# Designing a minibinder against a Borreliaceae cytosolic protein

Our target is a cytosolic protein from Borreliaceae, possibly just one domain of it.

Target sequence: MRQEKTSKMPFNKVVDRRLKVFWVIQKLQHNYFKNKKKYSLKNVVMMVNSILEKKGFKTVTKRTIQSDIKNFEEIGLLKTNFNPLGKNNGSFTYYIINKTLEKIANKAISKTYFIQKKKT

Starting binder: SEKEKERRRKIRFLKFIVIFLAGFIVDSLGIDVSEEEKRRLVRKMERTDSPEEVIQLFVKFLKENASDDETREYVDEAEEIARDILRELQ

Modelled complex:
Amino acid sequence: MRQEKTSKMPFNKVVDRRLKVFWVIQKLQHNYFKNKKKYSLKNVVMMVNSILEKKGFKTVTKRTIQSDIKNFEEIGLLKTNFNPLGKNNGSFTYYIINKTLEKIANKAISKTYFIQKKKT
Amino acid sequence: SEKEKERRRKIRFLKFIVIFLAGFIVDSLGIDVSEEEKRRLVRKMERTDSPEEVIQLFVKFLKENASDDETREYVDEAEEIARDILRELQ
């Protein structure tokens, strides 16, 4: 479908999408730990695609998001856990984020906001 | 080996973050960069196994595209951020 709704293309579409995937996973994981709200890959896909649509980008498939998550596993940013709460809770998937890498990423992003703020 | 596997994971994470930083800084500073120049940077970063080269490619790219002295000061800050990331990864 058309890409012209985007006024400006991101520097690298894959990296930009993957940061959105990561941010969505952080939000879902926080809500799971704080409010016991279970989530699934379907929720990740829906939330990422909602963000992409709001910014005027084309949505992506579940397989694309799975590839993004596999990349995060390969670089050590997160792990997929399949039976997190024991045998009686059935089977569901959730993600464990590497806290060291998360802190590095969050710090880098925060510091680049200072660059943007100084410009304005 | 496990050490080499971890080393490769660290450089891949560094590349991921640095490419994001390049895009954020270019957009924030209003630097005009062609699509071909963006792809060239990503391609060069994907080819290297050197974390130091990742940072040098990032800095060179920003310096080559910075049009004034104010913008160049922000490039120095961007380099410091990238070097902090590398230090924390090691």

Every structure and binding outcome here is a computed prediction, and none has been measured.

## 1. Along the first helix

We begin with Leu21Ile + Phe24Ile in the binder, and predicted affinity rises. Ile21 still rests against target Thr112, while the smaller Ile24 keeps target Thr112 and Tyr113 but releases Gln116. Binder Phe20 also picks up target Val15 and Asp16, so compact, branched side chains may help this helix settle. This variant becomes the current lead.

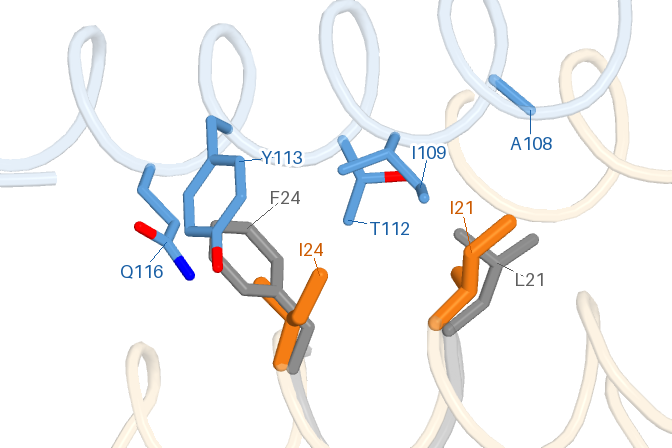
Phe24Ile and Leu21Ile near target Thr112, Tyr113 and Gln116, with old side chains gray, new ones orange and target residues blue. These views use one predicted model apiece and draw its polar contacts as dashes; the text goes by what most predictions agree on, which may be fewer bonds.

## 2. Two helices at once

Ile21Ala + Asp27Arg + Leu41Met is expected to hurt. Ala21 hardly reaches target Thr112, reversing the charge at 27 breaks a salt bridge to target Lys8, and Met41 slips off target Phe11. Any of these losses could be responsible, and we keep the current lead.

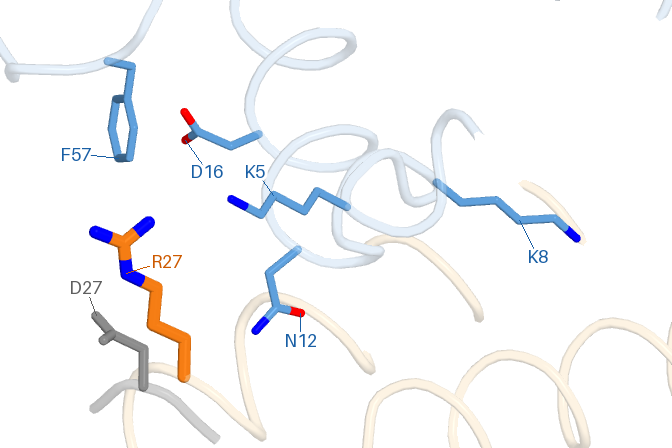
Asp27Arg beside target Lys8, Asn12 and Asp16.

## 3. The second and fourth helices

With Lys38Phe + Glu77Asp + Ala78Gly + Ile85Phe, predicted affinity falls. Phe38 adds target Asn12, and Phe85 keeps target Ile104 and Ala108. But the shorter Asp77 loses the salt bridge to target Lys118, and binder Phe16 leaves target Val15, Arg18 and Leu19. Glycine may also loosen the fourth helix. We set this variant aside.

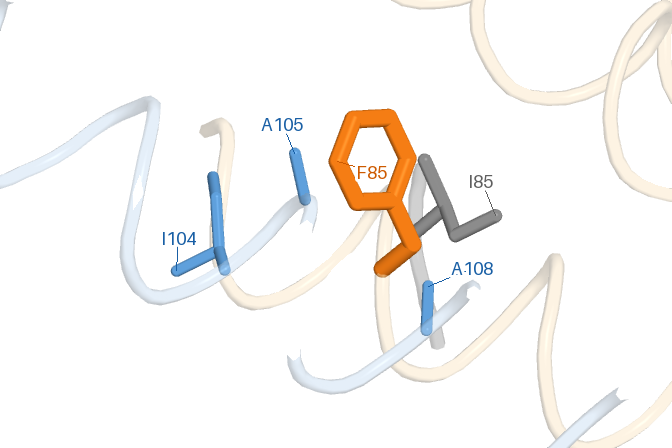
Ile85Phe facing target Ile104, Ala105 and Ala108.

## 4. Around target Ala108

Lys3Glu + Ile17Leu + Asn65His + Ile85Val is expected to reduce affinity. Leu17 reaches beyond target Ala105 to Ala108 and Ile109, while Val85 retains only Ile104. Positions 3 and 65 make no lasting contact. Binder Phe16, Ile19 and Phe20 each lose a partner, so leucine's wider reach may disturb its neighbours. The current lead stands.

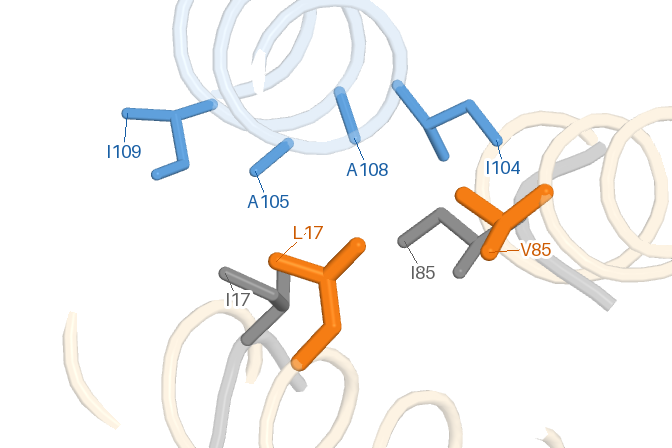
Ile17Leu and Ile85Val with target Ile104, Ala105, Ala108 and Ile109.

## 5. Around target Val15

Now take Phe20Ile + Gly23Met + Glu36Arg + Ile85Val: predicted affinity rises. Ile20 gives up target Asp16 but holds the hydrophobic Val15, Leu19 and Ile109. Where glycine offered almost nothing, Met23 lies against target Phe11, Asn12 and Val15. Filling that space is a plausible explanation, since Arg36 makes no steady contact and Val85 loses target Ala108. All four substitutions enter the current lead.

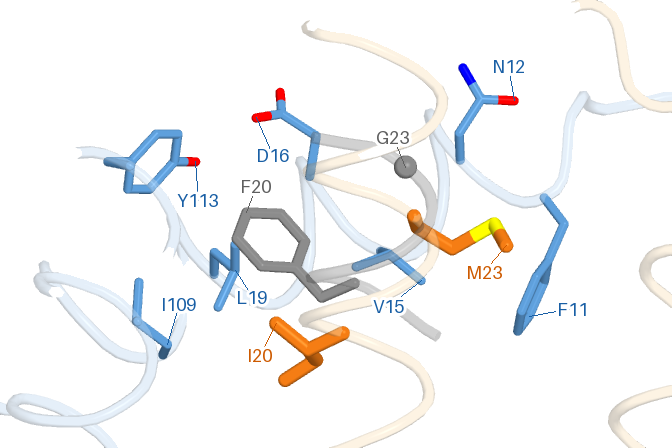
Phe20Ile and Gly23Met among target Phe11, Asn12, Val15, Leu19 and Ile109.

## 6. Three sites across the interface

For Phe13Asp + Lys38Val + Tyr74His, predicted affinity falls sharply, and the complex can no longer be modelled reliably. Phe13 had covered target Leu101, Ile104 and Ala105, a nonpolar surface where a charge is probably costly. Lys38 and Tyr74 had hydrogen-bonded to target Asn12 and the Lys119 backbone, respectively, so they may share the blame. We keep none of this.

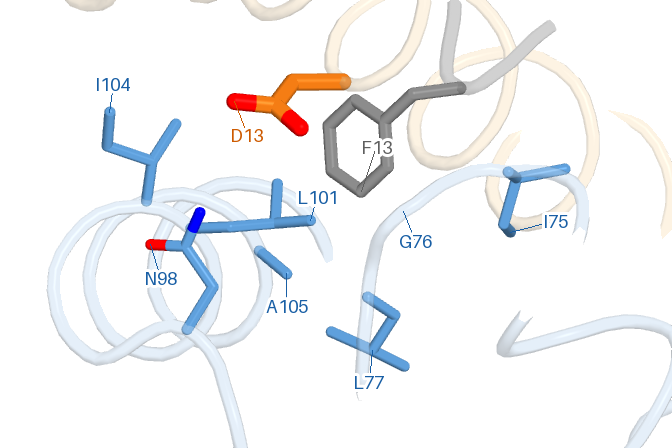
Phe13Asp near target Leu101, Ile104 and Ala105.

## 7. Positions 41, 74 and 85

Leu41Phe + Tyr74Lys + Val85Phe is expected to enhance affinity. Phe41 reaches target Phe11, which leucine no longer held, and Phe85 spans target Ile104, Ala105 and Ala108. Lys74 keeps target Ile115 and moves the backbone hydrogen bond from Lys119 to Gln116. The binder shifts, and its Arg12 forms a salt bridge with target Glu74.

Notice that Phe85 also appeared in variant 3, with the opposite outcome, so we cannot credit it alone. This trio gives us a new current lead.

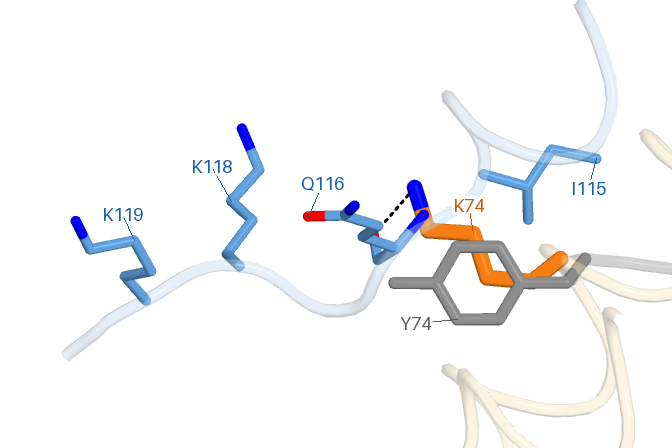
Tyr74Lys alongside target Ile115, Gln116, Lys118 and Lys119.

## 8. The ring at position 16

Phe16Tyr + Glu35Asn is expected to hurt. Phenylalanine contacted target Val15, Arg18 and Phe72, whereas tyrosine keeps only Phe72. Position 35 merely loses a glancing contact with target Met9, so the likelier problem is a hydroxyl in a largely nonpolar site. The current lead stays.

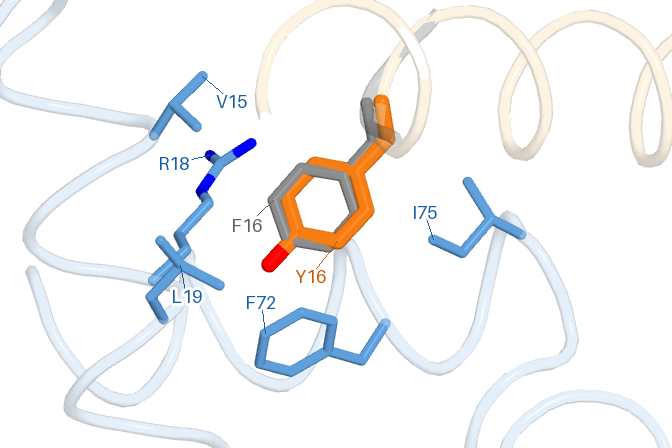
Phe16Tyr among target Val15, Arg18, Leu19 and Phe72.

## 9. Four hydrophobic positions

Ile19Asn + Ile20Leu + Val75Ile + Phe85Val leaves predicted affinity about level. Leu20 keeps isoleucine's partners, and position 75 stays off the target. Asn19 loses target Phe11 and only grazes Val15, while Val85 drops target Ala105 and Ala108. New contacts from binder Phe13 and Phe16 may compensate. We stay with the current lead.

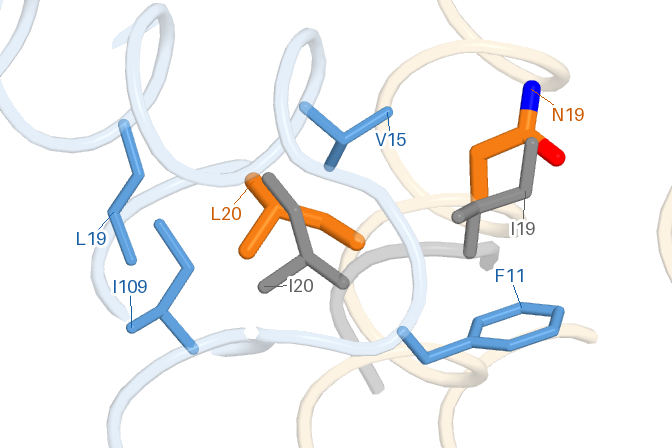
Ile20Leu and Ile19Asn near target Phe11, Val15, Leu19 and Ile109.

## 10. Two valines

Ile20Val + Leu89Val is expected to make little difference. Val20 loses target Val15 but retains Leu19 and Ile109. Val89 scarcely meets target Ile104, which binder Phe13 now picks up. Both positions seem to tolerate trimming, but the current lead is unchanged.

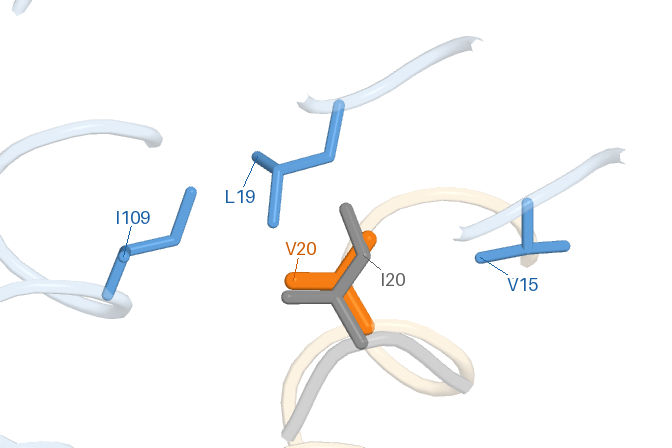
Ile20Val with target Val15, Leu19 and Ile109.

## 11. Around target Phe11

With Phe41Tyr + Phe61Ile + Glu77Pro, predicted affinity holds roughly steady. Tyr41 and Ile61 both still contact target Phe11, and Pro77 still meets target Ile115. Preserving those partners may explain the tolerance, even of a helical proline. We do not carry these forward.

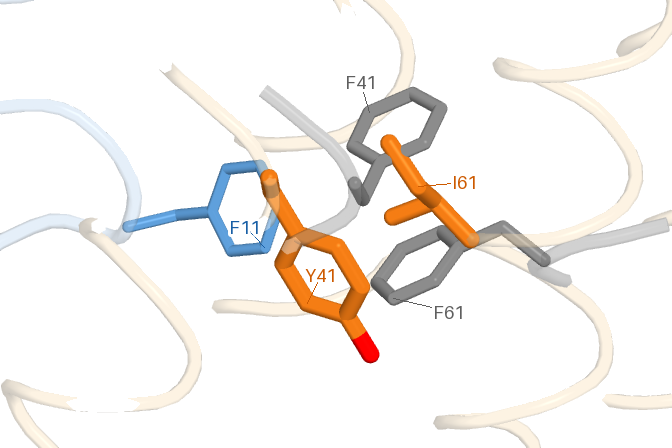
Phe41Tyr and Phe61Ile around target Phe11.

## 12. Positions 24 and 70

Ile24Pro + Glu70Phe is expected to reduce affinity. Pro24 keeps target Thr112 but loses Tyr113, and may distort the main binding helix. Phe70 gives up glutamate's contact with target Lys117 and its hydrogen bond to the Lys118 backbone. The binder shifts as well, breaking its Arg12 salt bridge. The current lead remains.

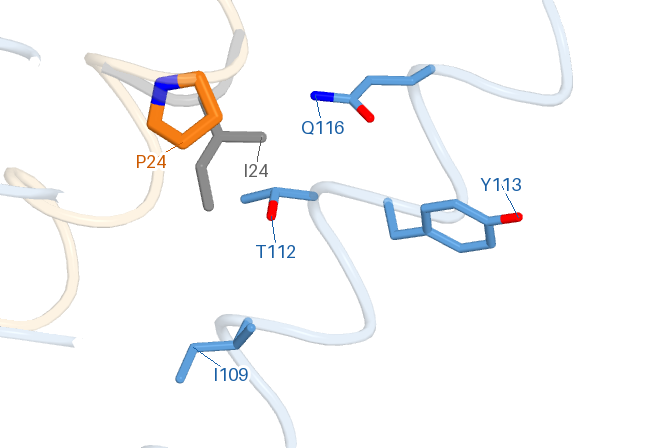
Ile24Pro near target Thr112, Tyr113 and Gln116.

## 13. The end of the first helix

After Ser28Asp + Leu29Phe, predicted affinity is much the same. Asp28 gains target Gln116, and Phe29 trades target Lys117 for Ile115. A salt bridge forms between binder Glu77 and target Lys118, while another breaks between binder Asp68 and target Lys117. The exchanges appear to balance, and we keep the current lead.

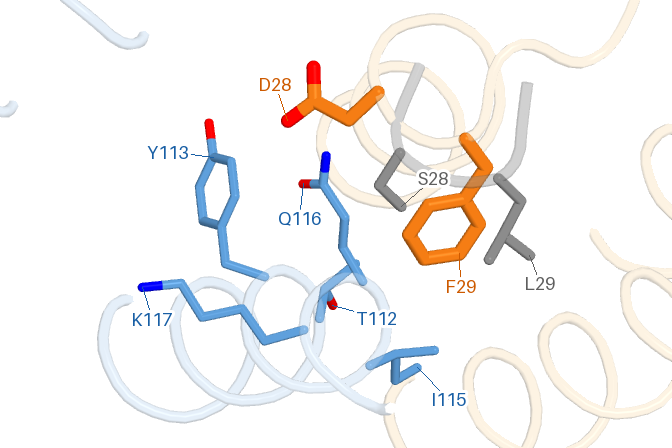
Leu29Phe and Ser28Asp beside target Ile115, Gln116 and Lys117.

## 14. The first and second helices

Arg9Leu + Ile17Val + Ala22Tyr + Lys38Tyr is expected to hurt badly. Leu9 keeps target Ile75 but loses Glu74, and Val17 only brushes target Ala105. Tyr22 finds no stable partner, and Tyr38 moves from target Phe11 to Asn12. Binder Phe16 and Ile19 also lose contacts, suggesting a poorer fit along the first helix. We discard this variant.

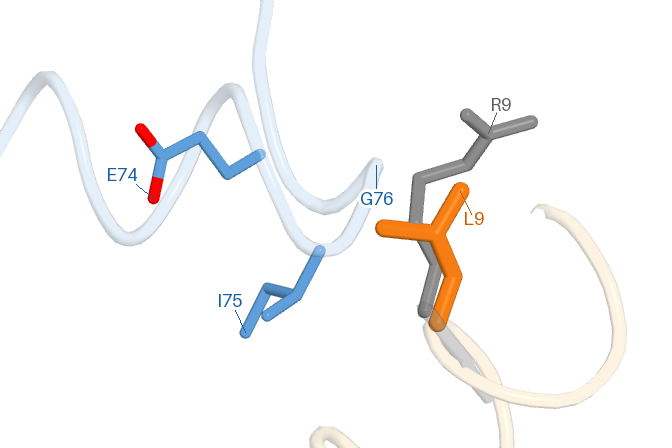
Arg9Leu next to target Glu74, Ile75 and Gly76.

## 15. Three charged positions

Arg9Ile + Lys38Glu + Glu70Asp is expected to be roughly neutral. Ile9 loses target Glu74 just as leucine did, so that loss alone probably does not explain variant 14. Glu38 keeps target Phe11 and hydrogen-bonds to Asn12, perhaps offsetting Asp70's withdrawal from target Lys117 and Lys118. The current lead stands.

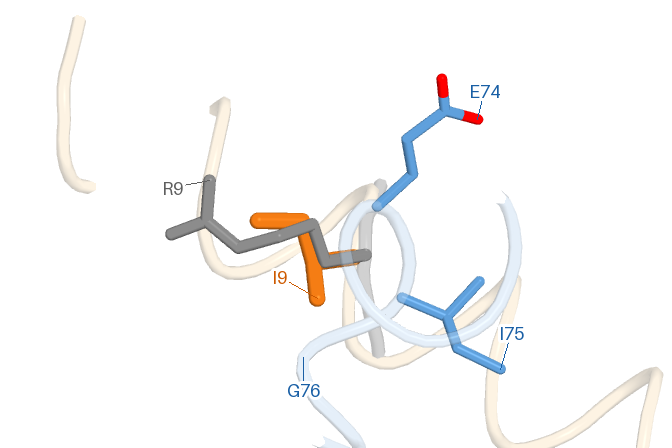
Arg9Ile next to target Glu74, Ile75 and Gly76.

## 16. The face of the first helix

With Arg12Asn + Ile17Glu + Ile20Leu, predicted affinity falls steeply, and no dependable binding arrangement emerges. Leu20 was tolerated in variant 9, which points toward the other two. Asparagine cannot make arginine's salt bridge to target Glu74, and glutamate brings a charge where isoleucine lay against target Ala105. None is kept.

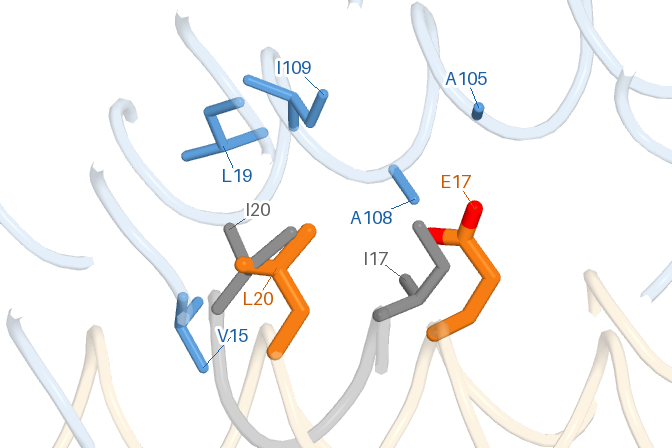
Ile20Leu and Ile17Glu near target Val15, Leu19, Ala105 and Ile109.

## 17. Positions 22, 23, 41 and 70

Ala22Gln + Met23Phe + Phe41Leu + Glu70Leu is expected to reduce affinity greatly. Gln22 now contacts target Phe11, and Phe23 adds target Asn12 and Leu19. Yet Leu41 loses target Phe11, Leu70 loses target Lys117 and Lys118, and the binder's Arg12 salt bridge breaks. The extra contacts apparently cannot make up for this, and we retain the current lead.

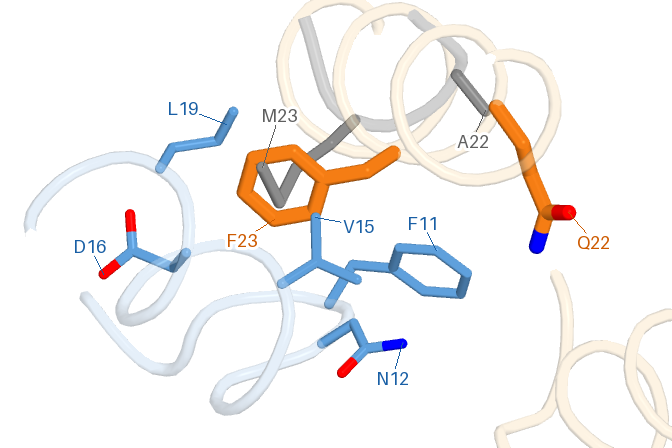
Met23Phe and Ala22Gln facing target Phe11, Asn12, Val15, Asp16 and Leu19.

## What this target wants

The best design is variant 7, with predicted affinity far above the start. It carries Phe20Ile + Leu21Ile + Gly23Met + Phe24Ile + Glu36Arg + Leu41Phe + Tyr74Lys + Ile85Phe.

Final binder: SEKEKERRRKIRFLKFIVIIIAMIIVDSLGIDVSEREKRRFVRKMERTDSPEEVIQLFVKFLKENASDDETREKVDEAEEIARDFLRELQ

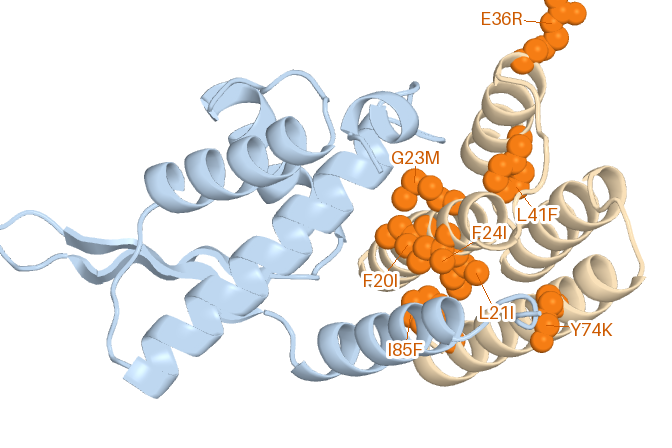
The final complex, with the target pale blue, the binder pale orange and side chains that differ from the start as orange spheres.

Because substitutions always came in groups, lessons about single positions are inferences. The predictions favor a hydrophobic face on the binder's first helix: Phe13 against target Ile75, Leu77 and Leu101, Phe16 against Val15, Arg18 and Phe72, and Ile17 against Ala105. Further along, they favor an aliphatic residue at 20 for target Leu19 and Ile109, and isoleucines at 21 and 24 for Thr112.

Around target Phe11, they favor binder Met23 and an aromatic ring at 41. On the fourth helix, Ile81 and Phe85 cover the target surface from Ile104 to Ile115, though valine can serve at 85. The edges suit polar side chains: binder Arg12 pairs with target Glu74, Glu88 with Lys107, and Asp68, Glu70 and Lys74 engage the stretch from Gln116 to Lys118.

The predictions argue against acids at 13 or 17, tyrosine at 16, alanine at 21, proline at 24 and hydrophobic residues at 70. They favor keeping the nonpolar face fitted and its polar border paired over simply adding bulk.